# Reviewing an antibody Fv against a Pseudomonas ANTAR domain-containing protein

The helical site on this Pseudomonas ANTAR domain-containing protein posed a mixed chemical problem. A binder had to cover a nonpolar patch of glycine, valine and isoleucine while offering partners to the charged and polar side chains beside it.

Target sequence: MEMGSPEQNLRRDLRGLAADLKWSGVELVRIAERLSQAGNEPDAQALYRMIKMFQIEEAKVSSIVEDVAAGRIIHAAPLSA

Starting Fv: VH: QVQLQESGPGLVKPSETLSLTCTVSGFSASKYAVHWVRQAPGKGLEWLGVISVGGETAYNTPFTSRLTISVDTSKNQFSLKLSSVTAADTAVYYCARRLGEVLTHWGQGTLVTVSS VL: EIVLTQSPDFQSVTPKEKVTITCRASQSVWTSLHWYQQKPDQSPKLLIKHASMLDSGIPSRFSGSGSGTDFTLTINSLEAEDAATYYCQQSDDDPLTFGQGTKLEIK

In silico complex, binder last:
């Protein structure tokens, strides 16, 4: 049962984002492999650079998920502009 | 039909420079990264370095002061020079072409023995 | 530098049995972990790329799994020709590194 606290909601949303980055990176590897097999190595290498960016951002998001879980980051109410 | 073949002297004296050539066919040396990997007798694989498209090199840390990897695109040849060799540098030396992120095609390897 | 540790170092196996070889990375390499087979007096041969993608021409008895730090190579029904040394290799960060190898012999 999920209580829906602000911190629980934030953690869930960030986990979803990390999963999206990971899944997208996996699919991009498949595309890059097809490009290489078809002889289009320049585009494959460009995709591998993008895939590395996805991996780096996924790792950053996963670290933030851990910080929210540990209470080092909280979801504060927005201040009035 | 992608082929790589290492060549060079099989015996090198200590303190001298080990010099190898990797002659490639079935692809242009200007279009693909080539890696060098060695294997001491009875031991595992050790990555030495890479020369990337455009000529940029990266070397494994223990070799940064002794290793030079280069390419001559007009001859379709890659070269490796390892200076100040000792018996610890005795190994089979491989060149390998990278496709994507993997080493798909390897030469047959050439044994280099460092001995007086 | 990313250290890859394989287990076991050596395994004597009976044909048709299932064989499992593991590779543990000292830090996450995501899915940039590849497997090579090396038979005596031969060059390494690519088997599996990106943790689980079988290279063209490799028999389906070979499979790979894992991501992050823990990876597995599986041979589901060992053939006599599979006697070789197996290496994992990561391409996530320079320098590229190999595991120390796992030697499989046939009983």
């Amino acid at each position: 049962m999920e209580m829906g606290s602000p911190e629980q909601n934030l953690r869930r949303d960030l986990r979803g984002l990390a999963a999206d980055l990971k899944w997208s990176g996996v699919e991009l590897v498949r595309i890059a492999e097809r490009l290489s097999q078809a002889g289009n190595e320049p585009d494959a290498q460009a995709l591998y650079r993008m895939i590395k960016m996805f991996q780096i951002e996924e790792a950053k998001v996963s670290s933030i998920v851990e910080d929210v879980a540990a209470g080092r980051i909280i979801h504060a109410a927005p201040l009035s502009a | 039909q992608v082929q790589l073949q290492e060549s060079g002297p099989g015996l090198v004296k200590p303190s001298e420079t080990l010099s190898l050539t990797c002659t490639v066919s079935g692809f242009s040396a200007s279009k693909y990264a080539v890696h060098w990997v060695r294997q001491a007798p009875g031991k595992g694989l050790e990555w030495l370095g890479v020369i990337s498209v455009g000529g940029e090199t990266a070397y494994n840390t223990p070799f940064t002061s002794r290793l030079t990897i280069s390419v001559d695109t007009s001859k379709n040849q890659f070269s490796l020079k390892l200076s100040s060799v000792t018996a610890a540098d005795t190994a089979v030396y491989y060149c390998a072409r990278r496709l994507g992120e993997v080493l798909t095609h390897w030469g047959q390897g050439t044994l280099v023995t460092v001995s007086s | 530098e990313i250290v890859l540790t394989q287990s076991p170092d050596f395994q004597s196996v009976t044909p048709k049995e299932k064989v499992t070889i593991t590779c543990r990375a000292s830090q996450s390499v995501w899915t940039s972990l590849h497997w090579y087979q090396q038979k005596p007096d031969q060059s390494p041969k690519l088997l599996i790329k990106h943790a689980s993608m079988l290279d063209s021409g490799i028999p389906s008895r070979f499979s790979g799994s894992g991501s992050g730090t823990d990876f597995t190579l599986t041979i589901n029904s060992l053939e006599a020709e599979d006697a070789a040394t197996y290496y994992c290799q990561q391409s996530d960060d320079d320098p590229l590194t190999f595991g120390q190898g796992t030697k499989l012999e046939i009983k």

All structures and outcomes here came from computational predictions of the interface, not from measurement. Numbering is sequential along each chain, and binder residues are labelled heavy or light.

At the start, light W30 covered the nonpolar patch, light K49, H50 and M53 gathered around target E33, and light D92 paired with target K52. Heavy Y32, L99 and E101 rested against target E41, S36 and Y48 respectively, while heavy G100 made backbone hydrogen bonds to target E41 and Q45.

## Trial 1: light W to Y at position 30

Under this edit, predicted affinity moved sharply downward. The tryptophan had lain across target K22, G25, V26, V29, I51 and Q55, whereas the variant could not be placed reliably. A smaller ring bearing a hydroxyl may have suited this largely nonpolar surface poorly. The starting design remained the current lead.

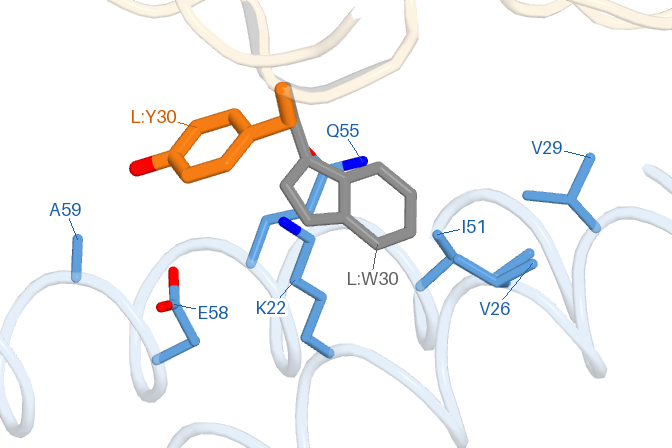
Light W to Y at position 30, overlaid on the earlier pose, with the old side chain gray, the new one orange and target residues including V26, V29 and I51 blue. The close-ups each come from a single predicted structure, whose polar contacts are dashed; some don't hold up in repeat predictions, and the text doesn't count them.

## Trial 2: heavy R to Q at position 98, light P to I at position 95

Under these edits, the modelled interaction was favoured. Heavy position 98 only grazed target Q45 before and after, and light position 95 made no lasting contact either way. Light M53 gained contact with target R30, but the contacts did not reveal which edit helped. Both were carried forward.

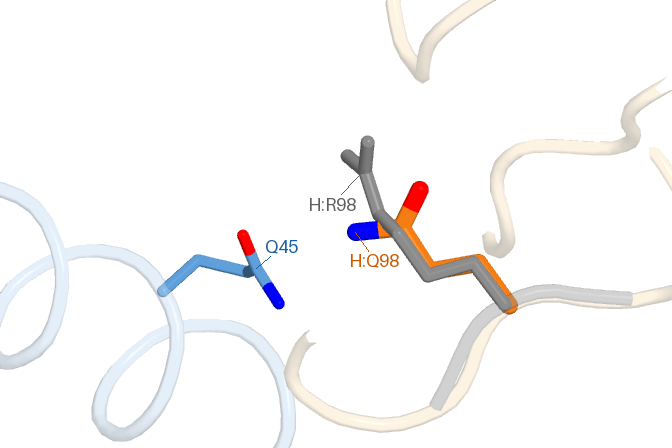
Heavy R to Q at position 98, with target Q45.

## Trial 3: heavy E to Q at position 101

This variant was predicted to bind better than the current lead. Both side chains lay against target Y48. Elsewhere, light D92 gained a hydrogen bond to target Q55, and light M53 left target R30. Removing a negative charge plausibly helped at a site containing target E33 and E41. The edit was kept.

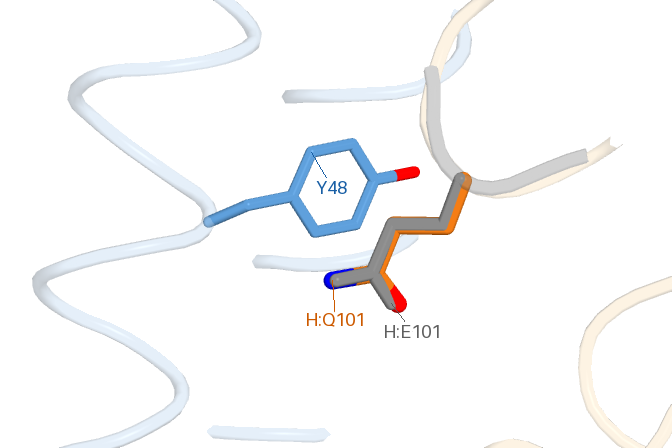
Heavy E to Q at position 101, with target Y48.

## Trial 4: heavy L to H at position 99, light W to I at position 30

For this pair, computed binding was far weaker than that of the current lead. Heavy L99 had touched target S36 and light W30 had spanned the nonpolar patch, but no dependable bound arrangement emerged afterward. Losing the aromatic face may have mattered, although the histidine could equally have been responsible. Neither edit was kept.

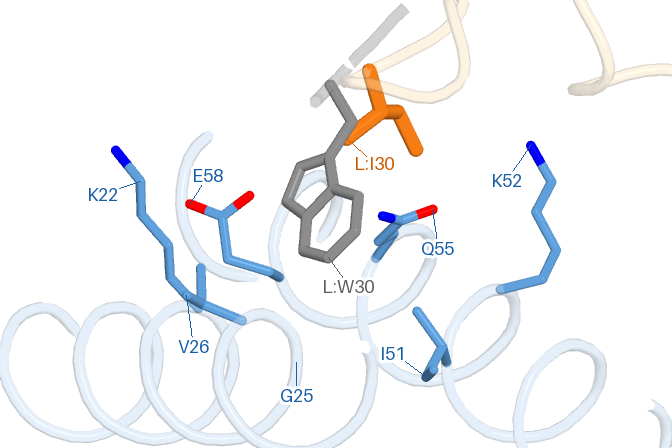
Light W to I at position 30, with target residues including G25, V26 and I51.

## Trial 5: light K to R at position 49

With arginine in place, predicted binding fell. The salt bridge to target E33 survived, but both this framework position and light M53 stopped packing against that glutamate, and light M53 touched target R30 instead. Charge alone seemed insufficient, perhaps because the broad guanidinium group fitted less snugly. Lysine stayed.

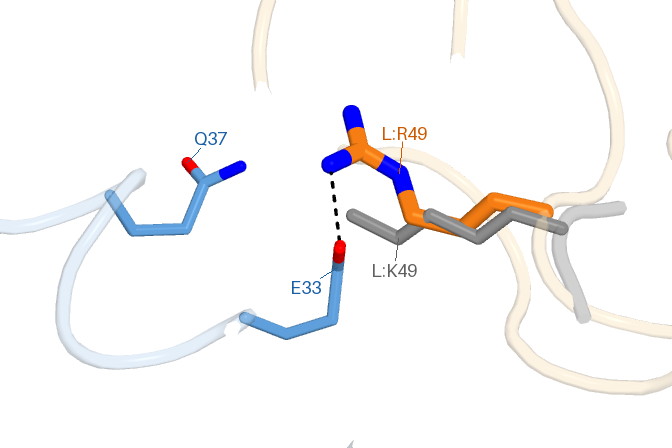
Light K to R at position 49, with target E33 and Q37.

## Trial 6: heavy L to S at position 99, heavy G to N at position 100

These edits greatly weakened modelled binding. Heavy S99 only brushed target S36 and E41, where leucine had packed against the former. Heavy N100 reached target A32 and hydrogen-bonded to target E33, keeping the backbone bond to target E41 but losing that to Q45. Light H50 lost its hold on target E33, suggesting that asparagine competed for it. Both edits were dropped.

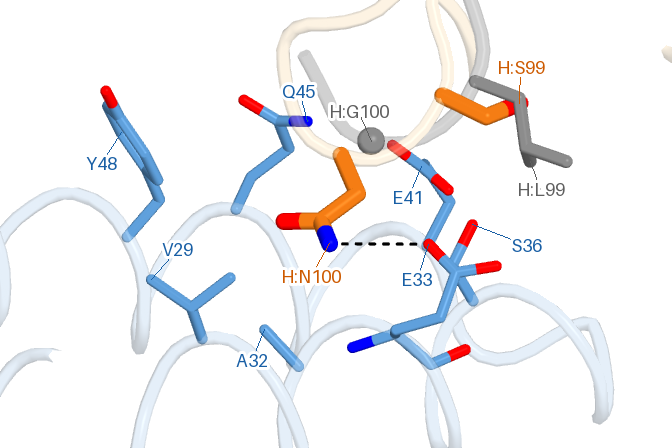
Heavy L to S at position 99 and G to N at position 100, with target residues including E33, S36 and E41.

## Trial 7: heavy Q to K at position 101, light W to F at position 30

Under these edits, predicted affinity hardly moved. Heavy K101 still met target Y48, but light F30 retained only target Q55 from the tryptophan's footprint. Light D92 lost its hydrogen bonds to target K52 and Q55, while heavy G100 gained a backbone bond to target S36. Gains and losses may have offset each other, and the current lead stood.

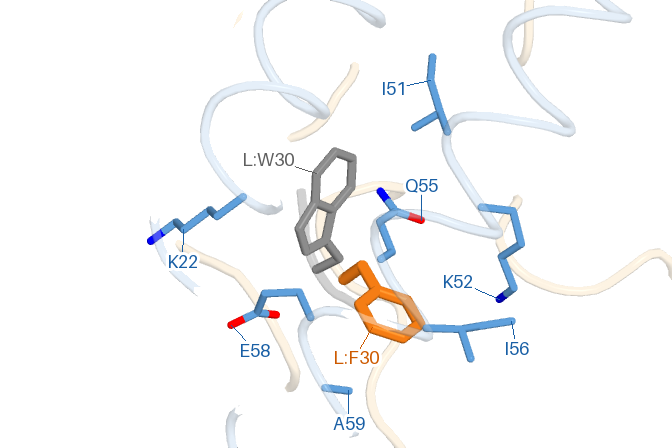
Light W to F at position 30, with target residues including I51, K52 and Q55.

## Trial 8: heavy L to T at position 99, light K to Y at position 49

In this variant, the computed interaction was strongly disfavoured. Light Y49 stayed against target E33 and hydrogen-bonded to target Q37, but the salt bridge was gone. Heavy T99 merely skimmed target S36 and E41. Light M53 also left target E33, and light D92 lost its bond to target Q55. Lost charge pairing and looser packing could both have contributed, and neither edit was retained.

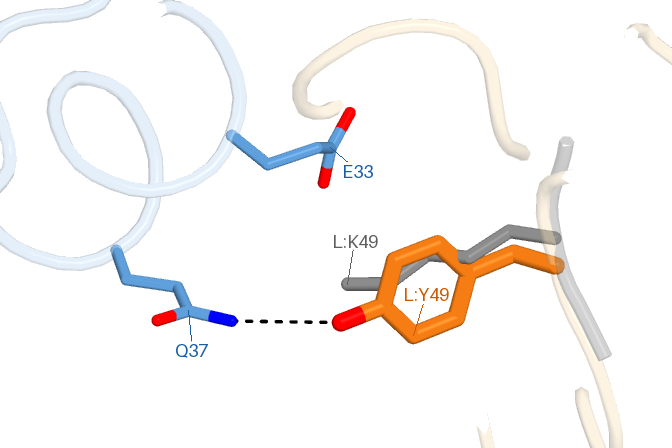
Light K to Y at position 49, with target E33 and Q37.

## Trial 9: heavy Q to M at position 101, light K to R at position 49

This variant was predicted to bind worse. Methionine preserved the contact with target Y48. Arginine again kept the salt bridge without lysine's packing, and light M53 shifted from target E33 to V29. Given trial 5, arginine was probably enough to explain the decline. The pair was discarded.

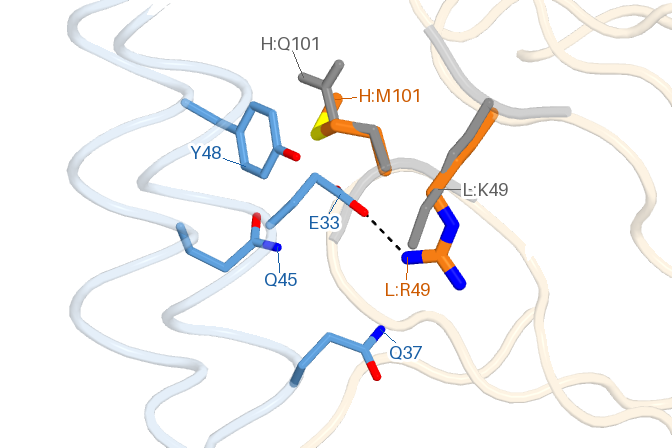
Heavy Q to M at position 101 and light K to R at position 49, with target E33, Q37, Q45 and Y48.

## Trial 10: light W to F at position 30, light D to Y at position 92

For this pair, modelled binding was on par with that of the current lead. Light F30 again touched only target Q55. Light Y92 kept the backbone bond to target K52 and lay against that lysine, perhaps compensating for the lost salt bridge and the lost bond to target Q55. Neither edit was adopted.

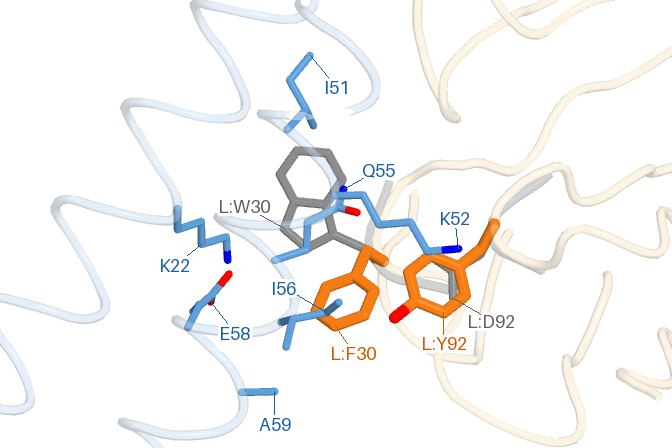
Light W to F at position 30 and D to Y at position 92, with target residues including K52 and Q55.

## Trial 11: heavy L to F at position 99

With phenylalanine in place, predicted binding fell steeply. Leucine had fitted against target S36, whereas the variant had no trustworthy placement. Since both residues are hydrophobic, shape probably mattered here, with a rigid ring unable to substitute for the branched chain. Leucine stayed.

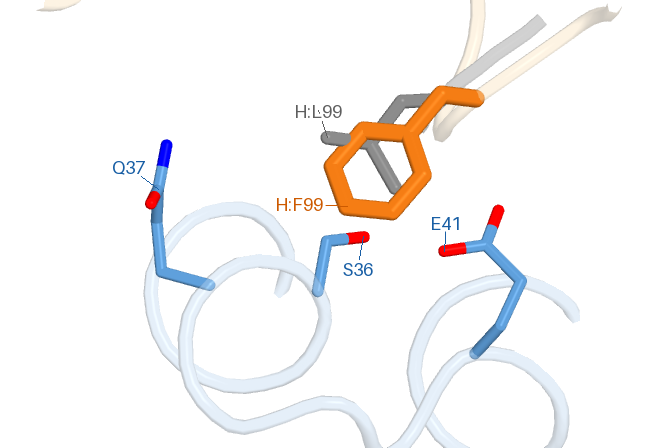
Heavy L to F at position 99, with target S36, Q37 and E41.

## Trial 12: heavy Y to F at position 32, light K to L at position 49

Together these edits severely weakened computed binding. Heavy Y32 had contacted target E41 and light K49 had paired with target E33, but the new complex was too uncertain to assign contacts. Leucine's inability to form a salt bridge offered one explanation, though the missing tyrosine hydroxyl was never tested alone. Both edits were dropped.

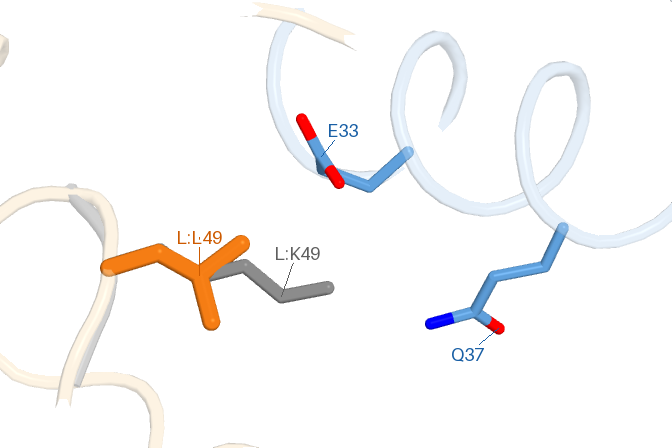
Light K to L at position 49, with target E33 and Q37.

## Trial 13: heavy L to S at position 99, light H to W at position 50

Under these edits, expected affinity moved downward. Light W50 preserved histidine's packing against target V29, E33 and Y48 and its hydrogen bond to E33, but lost the one to Y48. Heavy S99 again made only glancing contact, although heavy G100 gained a backbone bond to target S36. Either edit could have caused the decline, and the current lead stood.

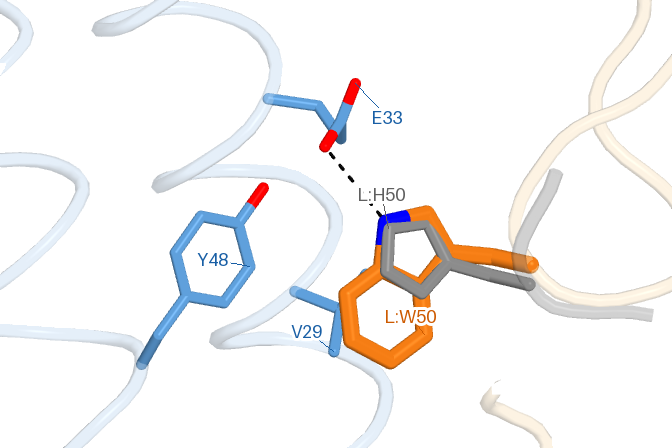
Light H to W at position 50, with target V29, E33 and Y48.

## Trial 14: light W to F at position 30, light T to I at position 31

In this variant, the predicted interaction was favoured. Light F30 covered target G25, V26, V29, I51 and Q55, as tryptophan had. Light I31 settled against target V26 and V29, where threonine had made no persistent contact. Isoleucine may have extended the nonpolar surface and helped seat the ring, though neither edit was tested alone. Both were carried forward.

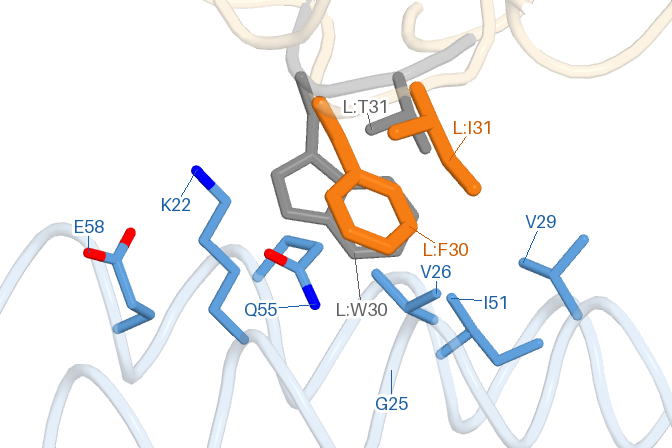
Light W to F at position 30 and T to I at position 31, with target residues including V26, V29 and I51.

## Trial 15: heavy G to D at position 54

This variant was predicted to bind about as well as the current lead. Neither residue made sustained contact with the target, so the added charge probably lay too far away to matter. The edit was not kept.

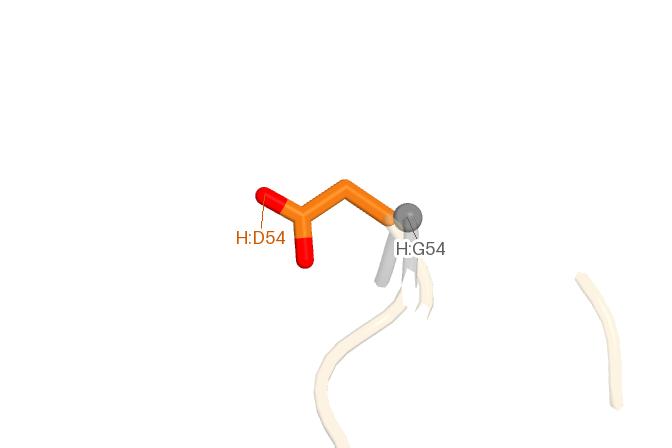
Heavy G to D at position 54, with no target residue close enough to draw.

## The final design and what the predictions favoured

The best design came from trial 14 and was predicted to bind far better than the start, with a confidently modelled interface. It carried heavy Q98 and Q101 and light F30, I31 and I95. Its unedited light S67 also hydrogen-bonded to target K22.

Final Fv: VH: QVQLQESGPGLVKPSETLSLTCTVSGFSASKYAVHWVRQAPGKGLEWLGVISVGGETAYNTPFTSRLTISVDTSKNQFSLKLSSVTAADTAVYYCARQLGQVLTHWGQGTLVTVSS VL: EIVLTQSPDFQSVTPKEKVTITCRASQSVFISLHWYQQKPDQSPKLLIKHASMLDSGIPSRFSGSGSGTDFTLTINSLEAEDAATYYCQQSDDDILTFGQGTKLEIK

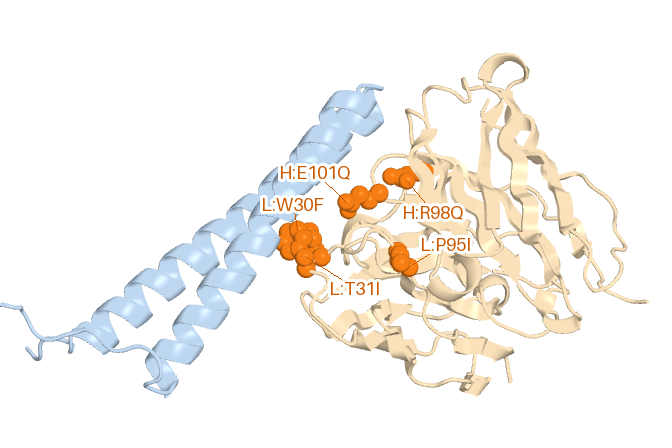
The final complex, with the target pale blue, the binder pale orange and side chains that differ from the start as orange spheres.

Over the target's patch around V26, V29 and I51, the predictions favoured a hydrophobic aromatic ring at light position 30, best as phenylalanine beside light I31. Around target E33, they favoured light K49 for combined charge pairing and packing, with light H50 hydrogen-bonding to both target E33 and Y48. Light position 92 engaged target K52 as aspartate or, in a paired edit, tyrosine.

On the heavy chain, they favoured L99 against target S36, G100 for backbone bonds to target E41 and Q45, and neutral glutamine over glutamate at position 101, beside target Y48.

The clearest predicted liabilities were tyrosine at light position 30, arginine at light position 49 and phenylalanine at heavy position 99. Every other variant replacing light K49 or heavy L99 also lost ground, though always alongside a second edit, so the predictions favoured leaving both residues alone.